Substitutions in a nanobody against thimet oligopeptidase 1

The target is thimet oligopeptidase 1 from Osteoglossocephalai: MCALRVVCRTRCRFSRHYLRMTIPRVSVPARASSQAGNPLRWDLSPDDIRTKTGILISRIKKVYDDVGSVNIENVSAENTLKALADAKLDYASSRHILDFPQYVCPNKEVRLASTEADKKLSEFDVDLSMREDMFRRLTVLQTKLEDNLSPEEKRFLDRLVRLGQRKGLHLSKDKQEAPT

The starting nanobody, numbered sequentially along its chain, is: EVQLQASGGGFVQPGGSLRLSCAASGYTSSDYNVGWFRQAPGKEREFVSAIMVGFVTATYYADSVKGRFTISRDNSKNTVYLQMNSLRAEDTATYYCAPLDRERKPFLLEDDDYWGQGTQVTVSS

Backbone model:
């Protein structure tokens, strides 16, 4: 069985610097004053890893679908940029219990399931990065944002737009949402 | 292909500190993942800490070292550090750093040829 506790570290000193956020370091629990004999709650079987991977993908896809369906006229930093930043942080922090055991778990079957999960999550990463509906909303926000974003938010937005341009998304038909 | 070399081991008293270094050689981007592992005499090699690149940089620690060890990266030097504080006798081991390579992940712990020389840490009164 793999008994691994994962701690992620935050480096963000700016409250709105989403691109540079490190996953917050979960402090060591105050177990020292009460040593519990409880099993570790993240001690995942191969089937647990497979199931939780599907659940995570569905959850993150739902957020992207929701952002991608925002009416172009209603695009805002809150319903687009912040929603996306929160989803990216959730995704990054949630995937590590699924894709990290492959490196460290003594149980070979858990390692194999974790490698399978990592492959599925990596394929999902590509799917997310190619979403034209997301890119379109980001570019609309970029053109509307003259004074509504912090410097940190603007850097994050500009980077996301630039990444989409590198994938050719700016060459897509920009009339996907016909004005009606 | 990245090559990693661990260094900085030595003798230290209980409660003391050491900083291990994991230097990259060969030409690589700063986007490689690094794990620290250790092996005490007569024991299996075990995970200590890792630093993983991605949307955010993520760090991982085994429960036995959490709160005492800190992993960090200096991209300008292509070096990952393991700061080890409040050292205990049970931390005595040979420490290895290794790239966390997706192609060999299920067998990494079992692949004796994967590991280099390592660096010895000895904590004794």
């Amino acid at each position: 069985m793999c008994a691994l506790r994962v701690v992620c570290r935050t480096r963000c000193r700016f409250s709105r610097h989403y691109l540079r956020m490190t996953i917050p370091r979960v402090s060591v629990p105050a177990r020292a004053s009460s040593q519990a004999g409880n099993p570790l709650r993240w001690d995942l079987s191969p089937d647990d890893i497979r199931t939780k991977t599907g659940i995570l993908i569905s959850r993150i896809k739902k957020v992207y679908d929701d952002v991608g369906s925002v009416n172009i006229e209603n695009v805002s930093a809150e319903n687009t940029l912040k929603a996306l930043a929160d989803a990216k942080l959730d995704y990054a922090s949630s995937r590590h219990i699924l894709d990290f055991p492959q490196y460290v778990c003594p149980n070979k079957e858990v390692r194999l399931a974790s490698t399978e999960a990592d492959k599925k999550l990596s394929e999902f990463d590509v799917d997310l990065s190619m979403r034209e509906d997301m890119f379109r909303r980001l570019t609309v926000l970029q053109t509307k944002l003259e004074d509504n974003l912090s410097p940190e938010e603007k850097r994050f937005l500009d980077r996301l737009v630039r990444l989409g341009q590198r994938k050719g998304l700016h060459l897509s038909k920009d009339k996907q949402e016909a004005p009606t | 292909e990245v090559q990693l070399q661990a260094s900085g081991g030595g003798f230290v008293q209980p409660g003391g500190s050491l900083r291990l270094s994991c230097a990259a050689s060969g030409y690589t981007s700063s986007d490689y993942n690094v794990g620290w592992f250790r092996q005490a005499p007569g024991k299996e090699r075990e995970f200590v800490s890792a630093i993983m690149v991605g949307f955010v940089t993520a760090t991982y620690y085994a429960d036995s070292v959490k709160g005492r060890f800190t992993i960090s990266r200096d991209n300008s030097k292509n070096t990952v550090y393991l700061q080890m504080n409040s050292l205990r006798a049970e931390d005595t081991a040979t420490y290895y750093c290794a790239p966390l390579d997706r192609e060999r992940k299920p067998f990494l712990l079992e692949d004796d040829d994967y590991w280099g020389q390592g660096t010895q840490v000895t904590v004794s009164s």

All structures and changes in binding described here are computed, and none has been checked by experiment.

1. The first step substitutes P106L in the nanobody's CDR3. The proline packs against target L112 and makes a backbone hydrogen bond to target R111. Predicted binding is about the same, so the starting design remains the current lead. In a shifted pose, leucine touches both residues without the hydrogen bond, perhaps an even trade.

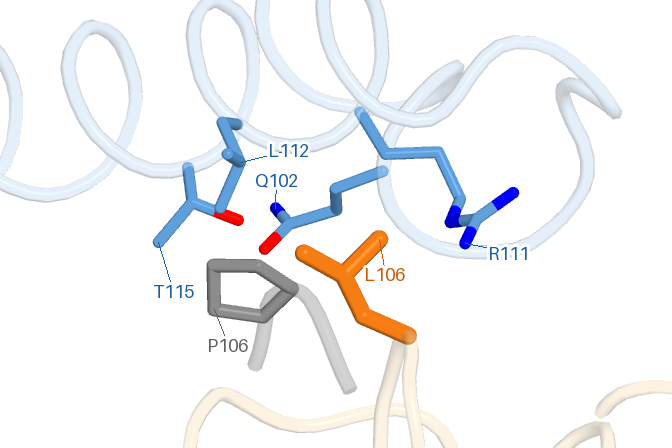
P106L is shown with target R111 and L112, with the old side chain gray, the new one orange and the target residues blue. Here and below, any dashes link polar atoms that lie close in one sampled model; the text counts only contacts that most of the models share.

2. V56L enlarges a CDR2 valine that only grazes target A92. The substitution is computed to be neutral and is not kept. Although the pose shifts, leucine also just brushes A92, so its extra carbon apparently adds little.

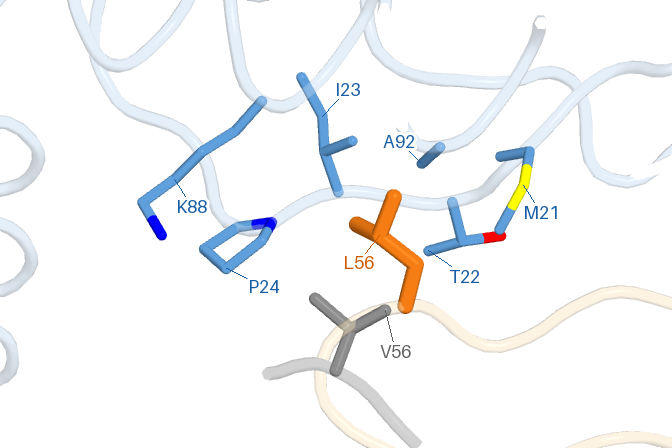
V56L is shown with target T22, I23, K88 and A92.

3. R102K replaces a CDR3 arginine that packs against target D118, forms a salt bridge with it and hydrogen-bonds to target S122. Predicted affinity hardly changes, and arginine stays. Lysine preserves the salt bridge and hydrogen bond in an adjusted pose, where binder K105 also meets target T115. A long, positively charged side chain seems to suffice.

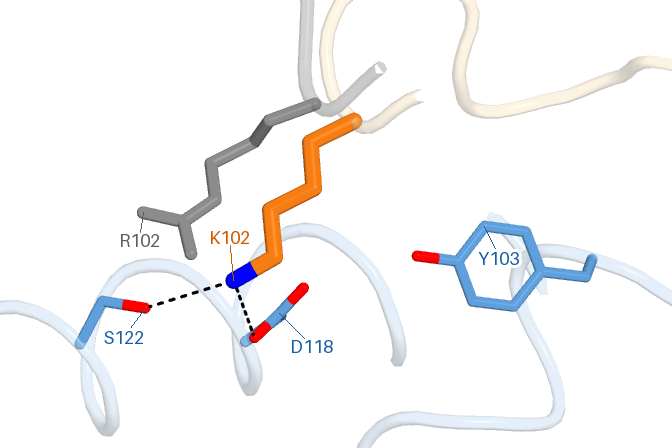
R102K is shown with target Y103, D118 and S122.

4. A50N puts an amide in place of a CDR2 methyl group resting against target F100. This variant is predicted to bind more weakly and is dropped. No reliable pose emerges, but asparagine may be too large or too polar to sit against the aromatic ring.

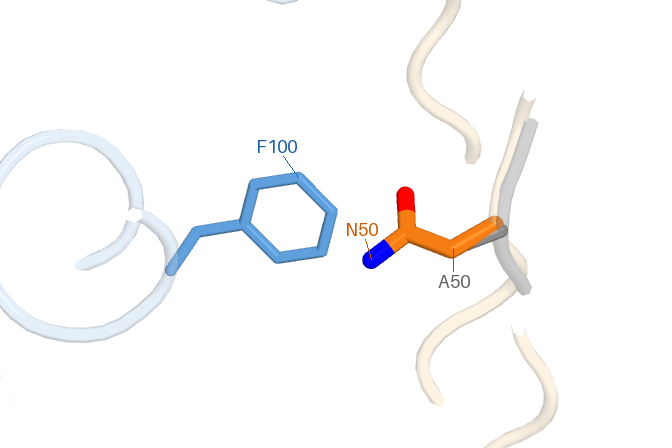
A50N is overlaid on the earlier pose beside target F100.

5. L100S shortens the CDR3 leucine that lies against target Y103. The change is computed to be unfavorable, and leucine is retained. The variant cannot be placed with confidence, although a small, polar serine would plausibly cover less of the tyrosine ring.

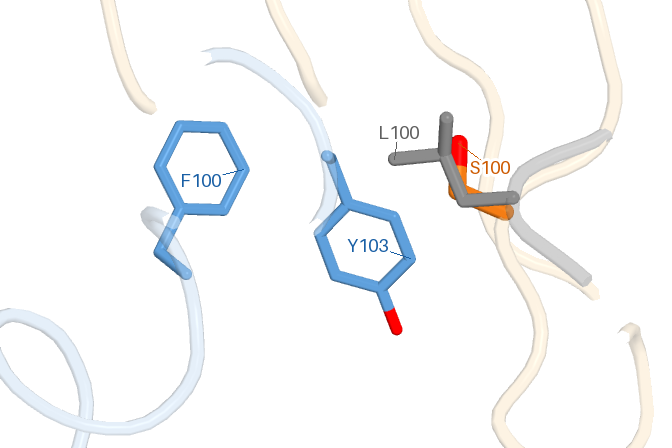
L100S is overlaid on the earlier pose with target F100 and Y103.

6. This step combines V56I, at the marginal contact with target A92, and L100R, at the contact with target Y103. Weaker binding is predicted, so neither is adopted. The pose is uncertain and the effects cannot be separated, but steps 2 and 5 make the exchange of leucine for a charged residue the likelier cause.

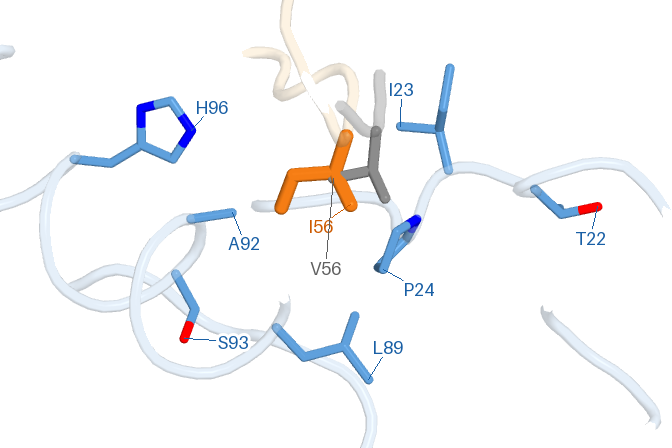
V56I is shown with target L89, A92, S93 and H96.

7. L100P and P106R together alter the CDR3 residues touching target Y103, R111 and L112. The pair is computed to be unfavorable, leaving the current lead unchanged. Without a dependable pose, explanations are tentative: proline may distort the loop, and the new arginine may be repelled by target R111.

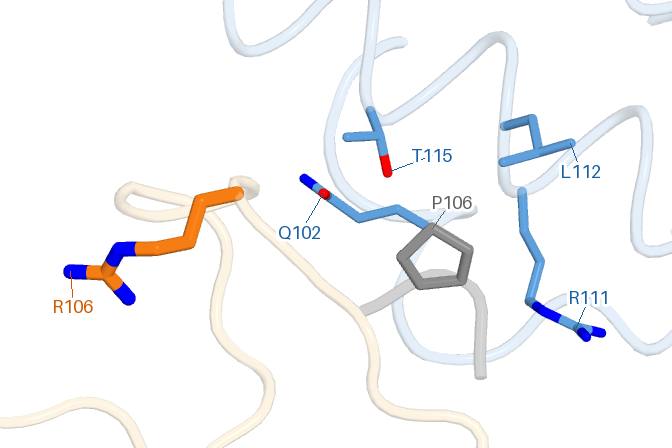
P106R is overlaid on the earlier pose with target R111 and L112.

8. A58I enlarges a CDR2 alanine that has no consistent contact with the target. The variant is predicted to bind more tightly and becomes the current lead. Isoleucine reaches target H96, and the pose shifts so that binder F55 meets target T22. The branched hydrophobic side chain probably fills space that alanine leaves empty.

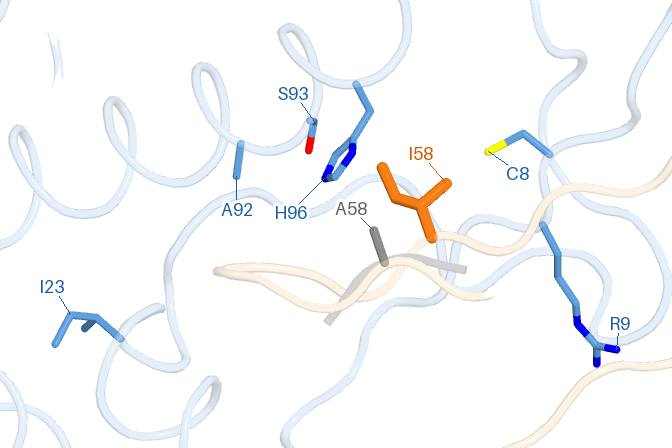
A58I is shown with target C8, A92, S93 and H96.

9. T57V and T59D change the CDR2 threonines flanking I58. T57 lightly touches target R13, while T59 has no stable partner. Together they are computed to be favorable, and both join the current lead. In the new pose, V57 packs against target R11, and D59 forms salt bridges with target R9 and R11. Main-chain hydrogen bonds link V57 to R11 and D59 to R9, as between paired β-strands. Binder D31 and G54 also engage target R13, and binder F55 exchanges target T22 for F14. Valine's preference for strands and aspartate's negative charge plausibly suit this arginine-rich strand, though neither substitution can be credited alone.

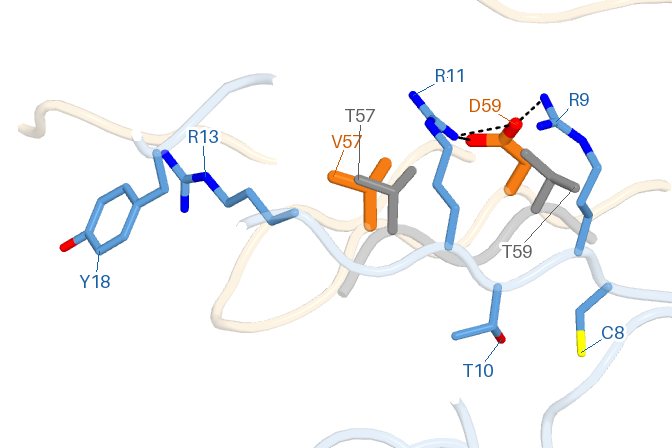
T57V and T59D are shown with target R9, T10, R11 and R13.

10. L109S replaces a CDR3 leucine that, in the current lead, only skims target V104, C105 and P106. Tighter binding is predicted, and the substitution is carried forward. Serine itself makes no lasting contact. Elsewhere, binder K105 gains a hydrogen bond to target T115 and binder F107 packs against target Y103, while binder E110 loses its salt bridge to target R111. The benefit may be indirect, with the smaller residue letting the loop settle differently.

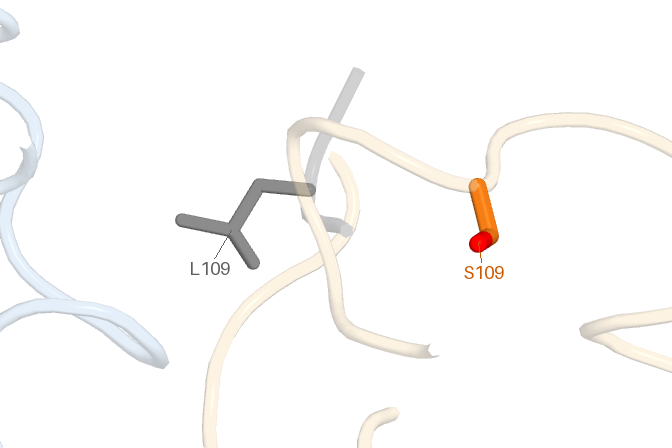
L109S is shown with the old binder overlaid on the new pose and no target residue near enough to draw.

11. V57E and L100N introduce polar side chains where valine pairs with target R11 and packs against R11 and R13, and where leucine meets target Y103. This variant is predicted to bind far more weakly and is discarded. E57 now makes its main-chain hydrogen bond with target V26 instead of R11. N100 still touches Y103, but binder K105 loses its bond to target T115. Disrupted strand pairing and poorer hydrophobic packing could both contribute.

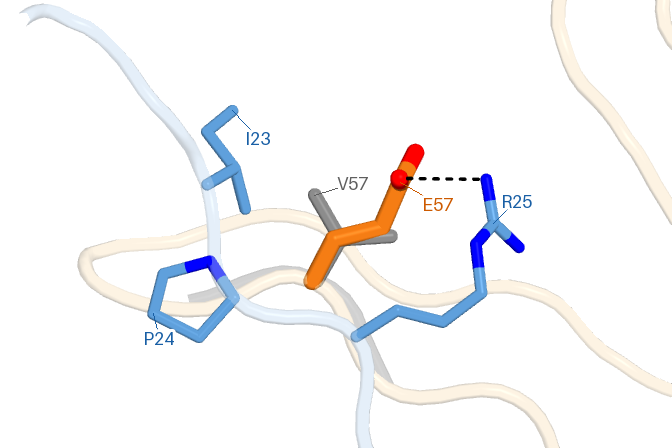
V57E is shown with target I23, P24 and R25, with the old binder overlaid on the new pose.

12. D31S removes the CDR1 carboxylate that forms a salt bridge with target R13. The computed effect is negligible, and the current lead stands. Serine has no steady partner, which suggests that the bridge contributes little, as is common for ion pairs exposed to water.

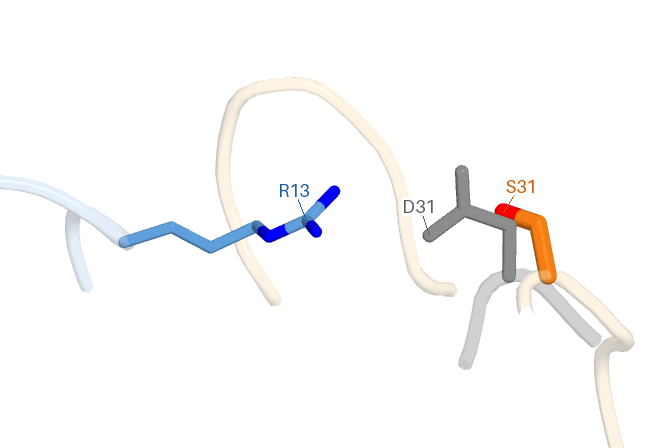
D31S is shown with target R13.

13. G54H adds a side chain to a CDR2 glycine that makes a backbone hydrogen bond to target R13. The variant is predicted to bind about equally well and is not retained. The bond survives, and binder R102 gains packing against target D118, while packing is lost between binder I58 and target T10 and between binder K105 and target Q102. The backbone contact apparently does not require glycine.

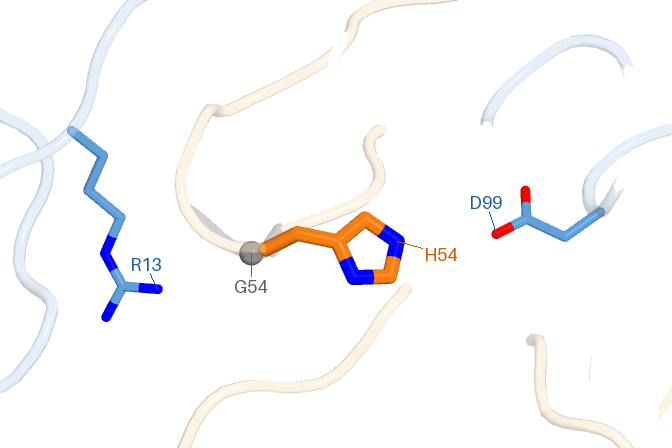
G54H is shown with target R13 and D99.

14. D101Y places an aromatic ring where a CDR3 aspartate lies at the edge of contact with target Y103. The substitution is computed to be neutral, so aspartate remains. Tyrosine likewise only grazes Y103, although binder R102 gains packing against target D118. Position 101 seems peripheral.

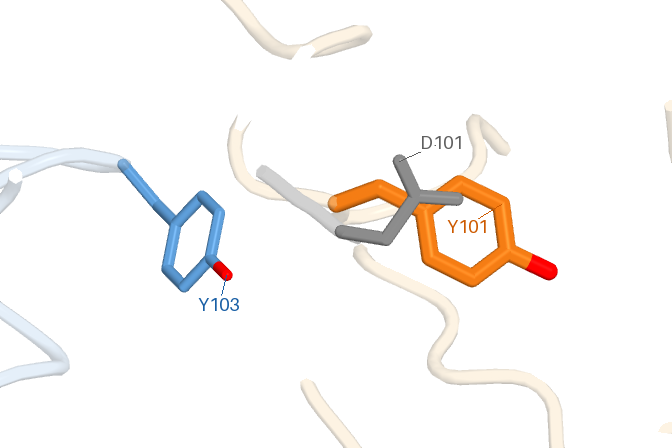
D101Y is shown with target Y103.

15. V57I extends the CDR2 valine that pairs with the backbone of target R11 and lies against R11 and R13. Predicted binding is essentially unchanged, and valine is kept. Isoleucine maintains the main-chain bond and the R13 contact, but neither it nor binder V56 now packs against R11. Either β-branched hydrophobic residue appears to support the pairing.

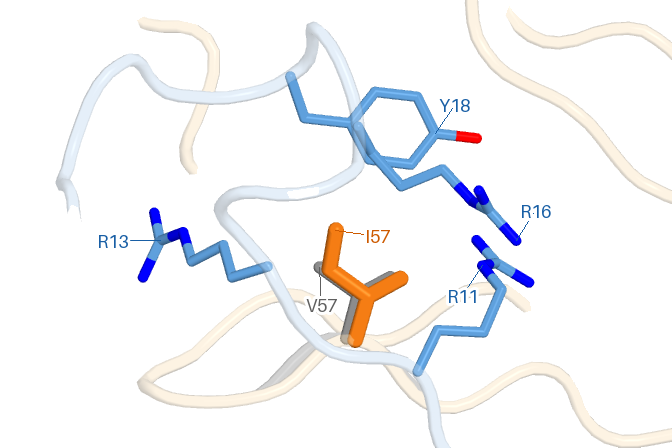
V57I is shown with target R11, R13, R16 and Y18.

The best design carries T57V, A58I, T59D and L109S. It has a confidently modelled interface and is predicted to bind far more tightly than the starting nanobody.

Its sequence is: EVQLQASGGGFVQPGGSLRLSCAASGYTSSDYNVGWFRQAPGKEREFVSAIMVGFVVIDYYADSVKGRFTISRDNSKNTVYLQMNSLRAEDTATYYCAPLDRERKPFLSEDDDYWGQGTQVTVSS

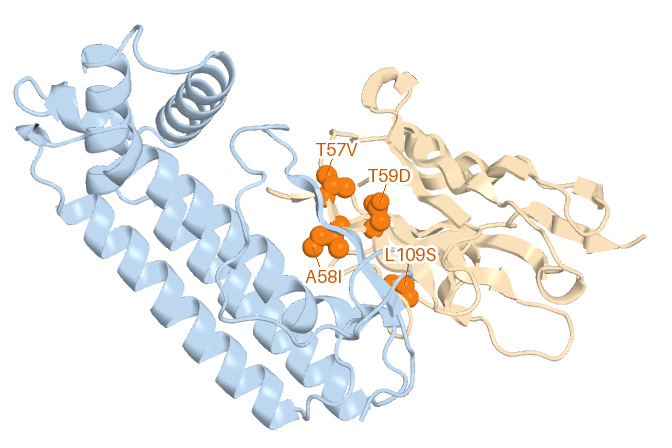
The final complex shows the target in pale blue and the binder in pale orange, with the substituted side chains as orange spheres.

The predictions favor a binder that pairs with the target's strand from R5 to R13, using the backbones of binder F55, V57, D59, Y61 and D63. The preferred combination has a β-branched hydrophobic residue at 57, isoleucine at 58 against target H96, and an acidic residue at 59 facing target R9 and R11. Binder F55 also sets its aromatic ring among target F14, L19, L89 and F156.

On the target's helices, the models favor hydrophobic packing around F100, Y103 and V104, supplied by binder F47, A50, M52, Y60, L100 and F107. They also favor a positive residue at binder position 102 for target D118, lysine at 105 for hydrogen bonds to target Q102 and T115, and serine over leucine at 109. The single substitutions at binder positions 31, 54, 56, 101 and 106 make little predicted difference. The changes to avoid are asparagine at 50 and loss of leucine at 100. Every variant lacking that leucine is computed to be unfavorable, although only serine is tested alone. Glutamate at 57 is also suspect, but appears only alongside another substitution.